Client: A threonine sits at the start of a helix in my target, with a small side chain that can both pack and hydrogen-bond. The protein is large ribosomal subunit protein uL29 from Actinomycetota.

The target sequence is: MATKVTTTASDLDTASIVERLAEEKDRLFKLRLQNATGTLENTAGLRSARKEIARYETELRAREIEAAEALAQEQEEKA

My starting minibinder, 77 residues long, is: MSEEEKKRRKKELIKEIVEIMKKADRRYAERVKAAAEEHPNISADVLALLAFRIYERMSPEDKKRLIKALKEIAALE

Structure prediction before any mutation:
Amino acid sequence: MATKVTTTASDLDTASIVERLAEEKDRLFKLRLQNATGTLENTAGLRSARKEIARYETELRAREIEAAEALAQEQEEKA
Amino acid sequence: MSEEEKKRRKKELIKEIVEIMKKADRRYAERVKAAAEEHPNISADVLALLAFRIYERMSPEDKKRLIKALKEIAALE
């Protein structure tokens, strides 16, 4: 199901972002295979898949930083 | 569901997540298990981030089980 992204990645729980990222990577792989075999009729999907992957990876990286900071703060409070 | 039942269910779900992760990378999964024991208030989001590091090594079945477990923990929060 190809849905245009209107939902901000920051509004999704992390498990949903991970799931969607995996789906987009699978979609990109399939599109690249179709392109390499000459069966891809519409190449706009390649750009959109790469863009969505980048958005999800950026949000996950931001959350990793936030989680590391929160855990460091928690350890300081328990010192 | 009572607060005691939620805590027990969350511990069960974390154990399942660690077992899934052991299949993909035992040494890393042991570190995640230790972190979860050290941080009893660890959120579903942090658990998802830790599991994501090895997500692509997991079988399709284990990926589905992982996502389901993480979403169930999030629903308890």

Consultant: Every structure and binding effect we discuss is computed, not measured. The starting design has no reliable predicted placement on the target. Each mutant is built on the best design so far and compared with it.

Client: Does L to Q at position 49 render the binder less effective?

Consultant: Yes, it is predicted to be less effective. This puts a polar amide in place of a hydrocarbon on the binder's third helix. Neither version docks convincingly, so contacts cannot explain the decline. We keep L49.

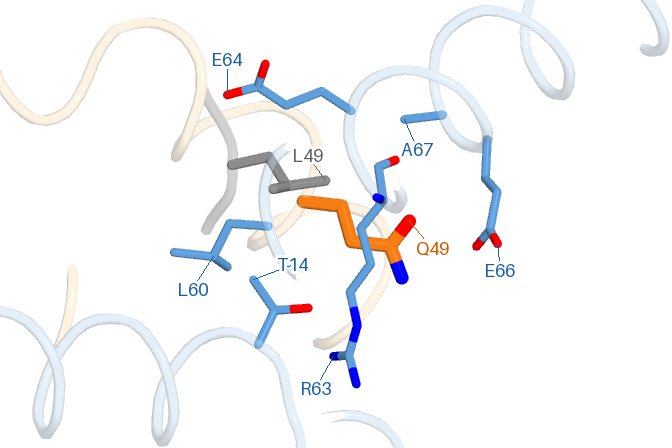
L to Q at position 49 near target T14, R63 and E64, with the old side chain gray, the new one orange and target residues blue. Only one of the repeated predictions is pictured each time, with dashes for its possible hydrogen bonds; the description keeps to bonds found in a majority of the models.

Client: Should F to Y at position 52 go into the affinity-maturation round?

Consultant: Yes, it seems to boost predicted binding greatly. The binder now adopts a definite pose, with Y52, on its third helix, against the target's V18, L21 and L60. An aromatic ring suits that hydrophobic patch. Phenylalanine has the ring too, so the added hydroxyl presumably matters, although no hydrogen bond from it is evident. This becomes the best design so far.

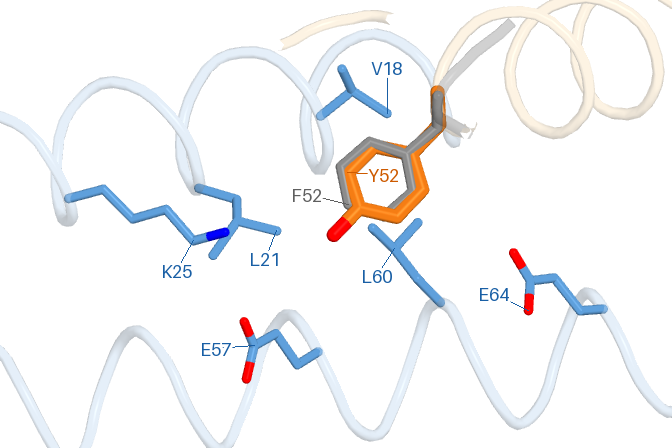
F to Y at position 52, with target V18, L21 and L60.

Client: Describe the change in predicted affinity from D to Y at position 45, L to E at position 49 and R to N at position 53.

Consultant: Predicted affinity falls sharply, and the pose becomes uncertain. All three lie on the binder's third helix. D45 hydrogen-bonds to the target's T14, including its backbone, while L49 rests against T14, R63 and E64, and R53 grazes E64. Tyrosine may be unable to reproduce those bonds, and glutamate brings negative charge toward E64, but I cannot separate the effects. None is kept.

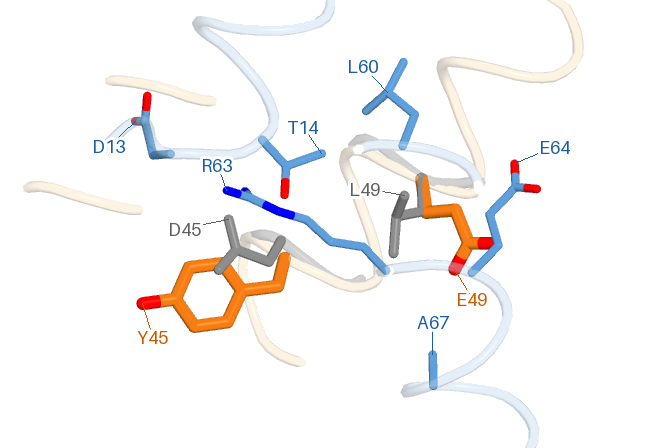
L to E at position 49 and D to Y at position 45, overlaid on the earlier pose near target T14, R63 and E64.

Client: Before I order A to M at position 48, Y to L at position 55 and L to M at position 70, do they hurt binding?

Consultant: Yes, predicted binding suffers badly, and no dependable pose remains. The binder's A48 lies against target T14, Y55 covers V18 and A22, and L70, on the fourth helix, meets A15. The replacements are all hydrophobic, which suggests that shape matters on this surface of small side chains. Any of them could be responsible, and we keep the originals.

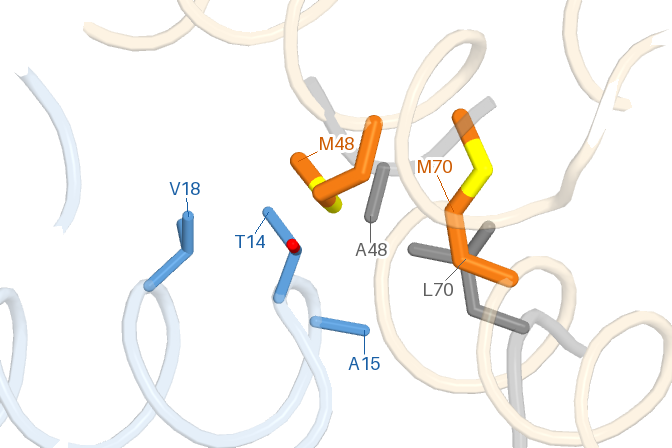
A to M at position 48 and L to M at position 70, with target T14, A15 and V18.

Client: I'm tempted to drop E to M at position 38. Would that mean missing a better binder?

Consultant: No, it is predicted to bind about the same. Neither side chain, on the binder's second helix, makes lasting contact with the target in this design, which probably explains why losing the charge matters little. E38 stays.

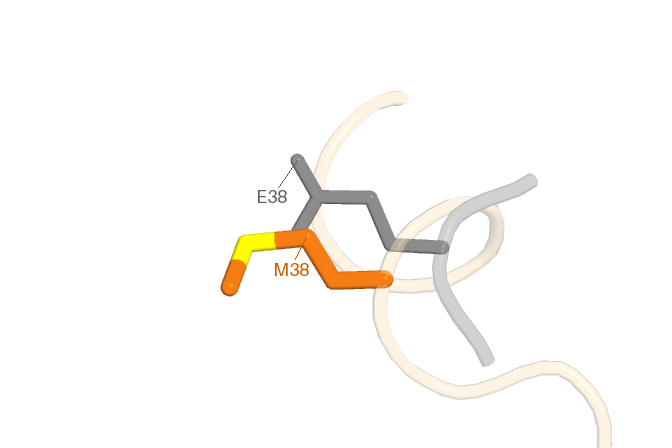
E to M at position 38, with no target residue close enough to draw.

Client: Does R to I at position 53 make the binder less effective?

Consultant: Yes, far less effective in the prediction. The binder's R53 only brushes target E64, and isoleucine has no persistent contact. So small a contact change does not explain so large a fall. A positive charge near that glutamate may be useful even at a distance. We keep R53.

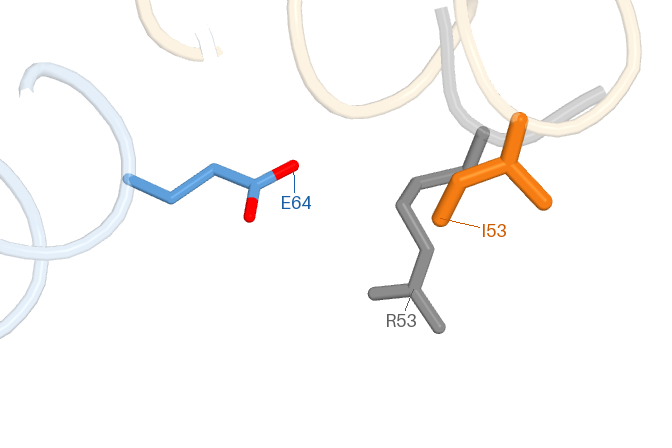
R to I at position 53, with target E64.

Client: Should A to L at position 48, Y to F at position 52 and E to D at position 56 go into maturation together?

Consultant: No, they are predicted to undermine binding severely. The mutant has no trustworthy pose. Leucine adds bulk where A48 meets target T14, and phenylalanine reverses the earlier gain at V18, L21 and L60. The binder's E56 forms a salt bridge with target K25, which the shorter aspartate might struggle to reach. Each is a plausible cause, and none goes forward.

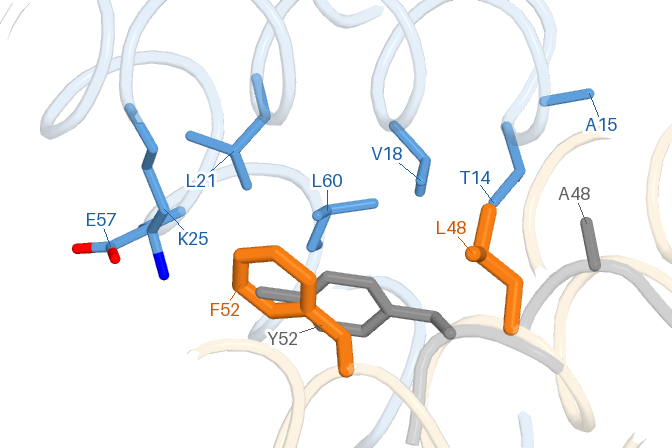
Y to F at position 52 and A to L at position 48, with target T14, V18, L21 and L60.

Client: What happens to predicted affinity with L to F at position 50?

Consultant: Predicted affinity rises. L50, on the binder's third helix, has no regular partner, whereas the larger phenylalanine reaches target L71, a natural hydrophobic match. Contacts also appear nearby: the binder's E38 hydrogen-bonds to Q75, and H39, in a loop, leans on L71 and hydrogen-bonds to E74. The ring may help seat this edge of the interface. This is now the best design so far.

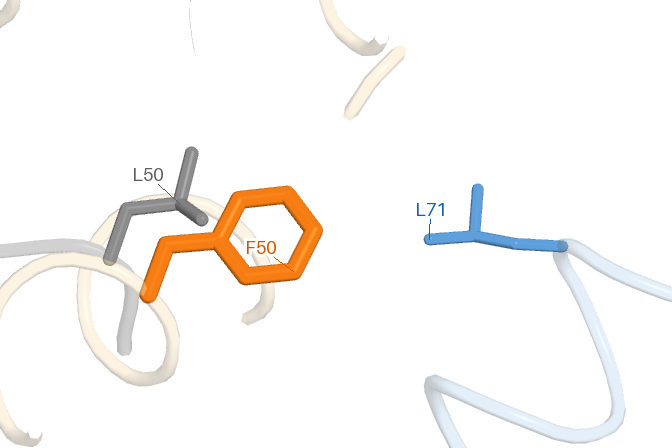
L to F at position 50, with target L71.

Client: Before they go on the order sheet, do L to R at position 49, Y to F at position 52 and L to F at position 70 hurt binding?

Consultant: Yes, modelled binding suffers greatly. The binder's R49 gains a salt bridge with target E66 and a hydrogen bond to the backbone of R63, but sits close to R63's own positive charge. F52 leaves L21 and L60 for T14 and A15, retaining V18, and F70 only skims A15. Elsewhere, F50 gains A67 and A68 and R53 presses on E64, while E38 loses its bond to Q75 and D45 its packing against T14. The new contacts apparently cannot make up for the disruption, so we keep none of these replacements.

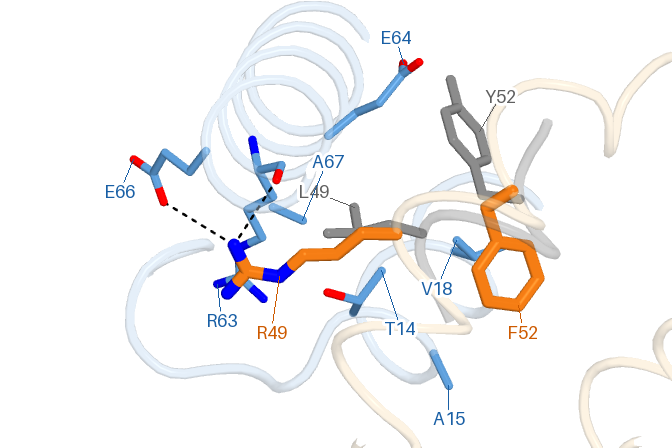
L to R at position 49 and Y to F at position 52, with target T14, V18, R63 and E66.

Client: Would dropping L to M at position 49 mean missing a better binder?

Consultant: No, drop it; predicted binding declines steeply. Methionine retains leucine's contacts with target T14, R63 and E64 and adds L60, so the contacts do not account for this. Perhaps the branched, less flexible leucine fits that space better.

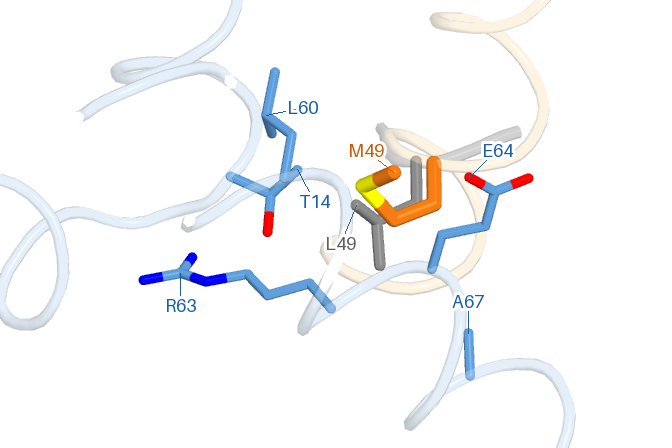
L to M at position 49, with target T14, L60, R63 and E64.

Client: Is the binder less effective with V to D at position 46?

Consultant: Yes, it is expected to be much less effective. V46, on the binder's third helix, lightly touches target A67 and L71, and with aspartate the docking becomes unreliable. A carboxylate beside those nonpolar residues would likely lose water without finding a partner. V46 stays.

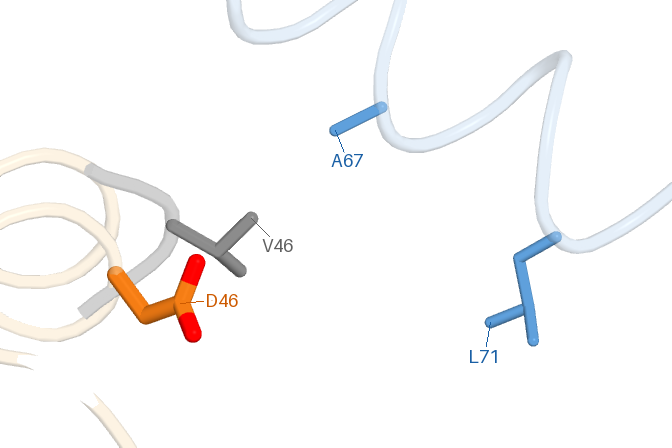
V to D at position 46, with target A67 and L71.

Client: Do E to A at position 38, H to V at position 39 and D to L at position 45 belong in the maturation round?

Consultant: No, they seem to undermine predicted binding heavily, leaving no settled pose. In the best design so far, the binder's E38 hydrogen-bonds to target Q75 and pairs with K78, H39 bonds to E74, and D45 bonds to T14. Nonpolar side chains can supply none of these bonds, although I cannot say which loss matters most. All three originals stay.

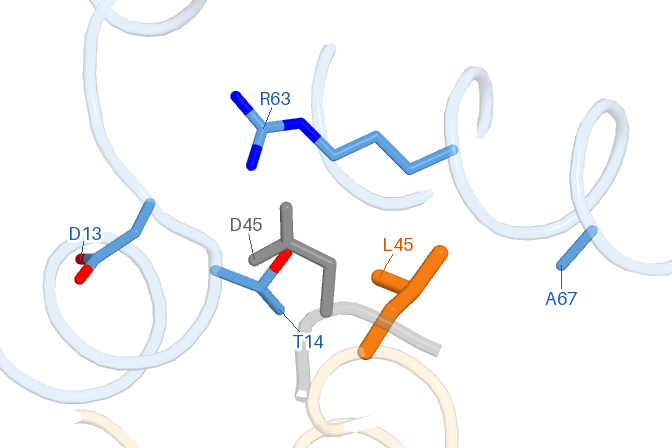
D to L at position 45, with target D13, T14, R63 and A67.

Client: Describe the change in predicted affinity from K to R at position 7, R to K at position 53 and A to K at position 74.

Consultant: Predicted affinity rises. Position 7, on the binder's first helix, has no stable target contact either way. R53 by now forms a salt bridge with target E64, and lysine preserves it. On the fourth helix, K74 reaches target D13, which alanine does not, and its charge may suit that acidic loop residue. The binder's H39 also gains contact with Q75, while E38 loses its bond there. No single replacement can take the credit, and all three enter the best design so far.

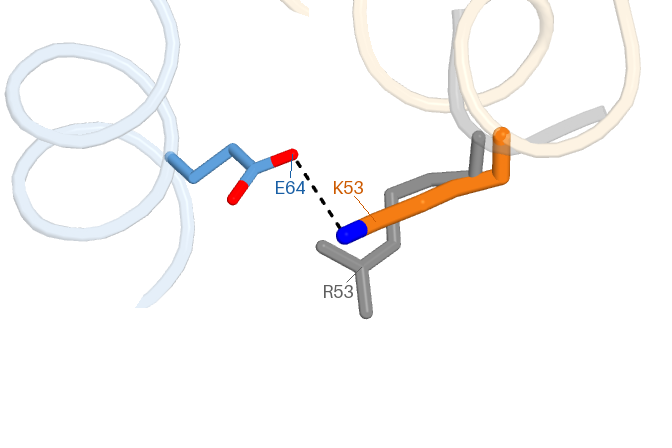
R to K at position 53, with target E64.

Client: Before I order Y to I at position 52, does it hurt binding?

Consultant: Yes, computed binding suffers greatly. Tyrosine spans target V18, L21 and L60, but isoleucine reaches only V18. The binder's H39 also loses Q75, V46 loses A67 and A48 loses A15. Given the phenylalanine results too, hydrophobicity alone seems insufficient, and tyrosine's full length may be needed. We keep Y52.

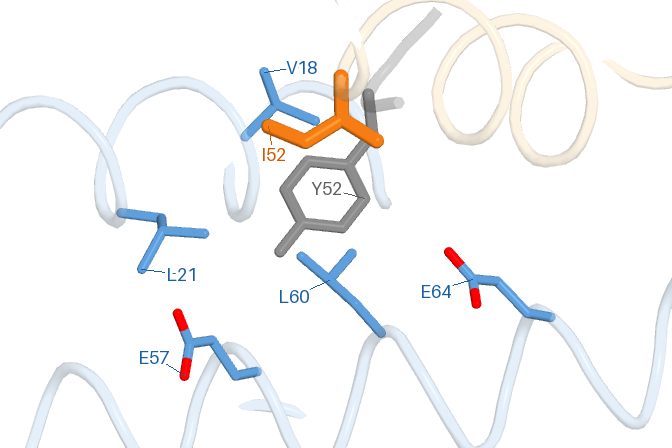
Y to I at position 52, with target V18, L21 and L60.

Client: I'm tempted to drop A to K at position 48. Would I miss a better binder?

Consultant: No, drop it; predicted binding declines a great deal, and the pose is no longer clear. The binder's A48 sits against target T14 and A15, probably leaving little room for a long, charged side chain. Crowding would also fit the methionine and leucine mutants, though those carry other replacements.

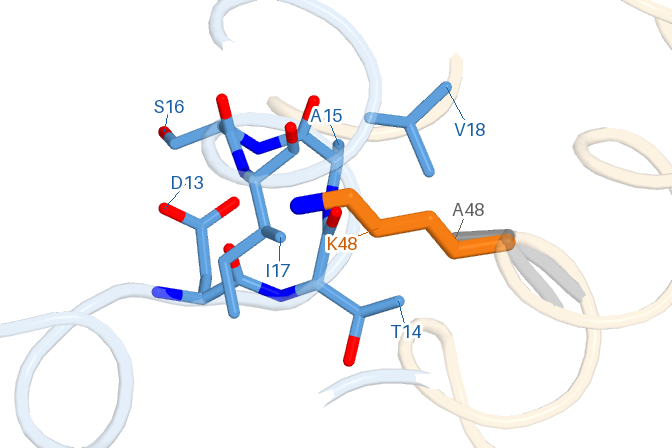
A to K at position 48, overlaid on the earlier pose near target T14, A15 and V18.

Client: Do L to R at position 49, K to E at position 71 and K to Q at position 74 render the binder less effective?

Consultant: Yes, far less effective by prediction, with no credible pose. Arginine replaces the leucine that nestles against target T14, R63 and E64. On the binder's fourth helix, K71 has a salt bridge with E19, which glutamate would be expected to repel, and glutamine removes the positive charge beside D13. Their separate effects are unknown, and none is kept.

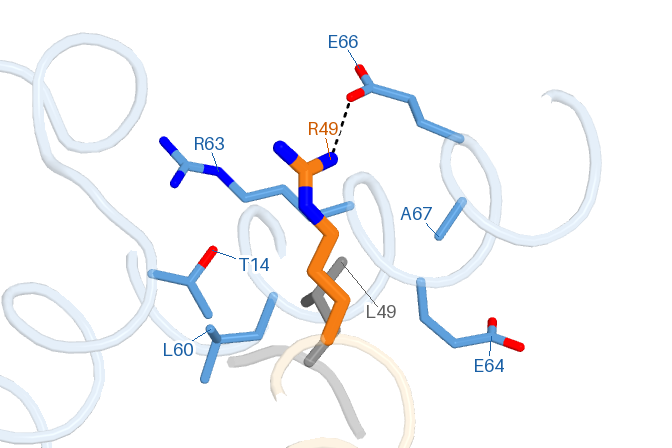
L to R at position 49, with target T14, R63, E64 and E66.

Client: Which design comes out best overall?

Consultant: It carries F to Y at position 52, L to F at position 50, K to R at position 7, R to K at position 53 and A to K at position 74. It is predicted to bind far better than the start, with a well-defined interface.

Its sequence is: MSEEEKRRRKKELIKEIVEIMKKADRRYAERVKAAAEEHPNISADVLALFAYKIYERMSPEDKKRLIKALKEIKALE

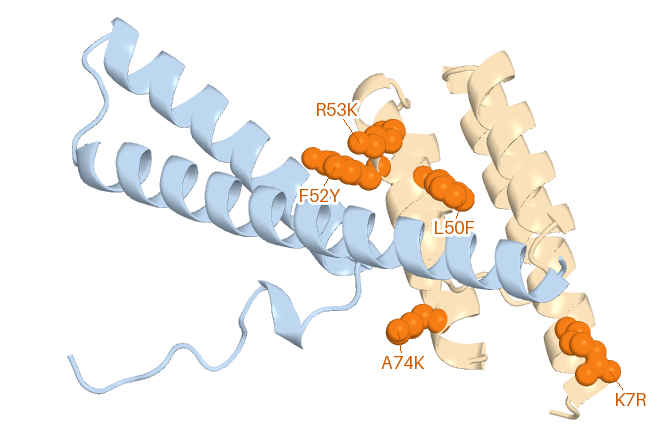
The whole final complex, with the target pale blue, the binder pale orange and side chains that differ from the start as orange spheres.

Client: What does this target want from a binder?

Consultant: The predictions favor a closely fitted third helix. Binder Y52 covers target V18, L21 and L60, with Y55 over V18 and A22. Around target T14, they favor hydrogen bonds from D45, a small A48 and leucine at 49. Nonpolar V46 meets target A67, and I67 and L70 meet A15. Phenylalanine is favored at 50, although its contact with L71 is not evident in the final model.

Around that core, they favor complementary polar groups: binder K53 with target E64, E56 with K25, K71 with E19, K74 near D13, and H39 bonding to E74. Several of these preferences rest on combined replacements or contacts alone, so they are less certain.

The predictions argue against bulk at 48, negative charge at 46, loss of positive charge at 53, and even similar-looking substitutes for L49 or Y52.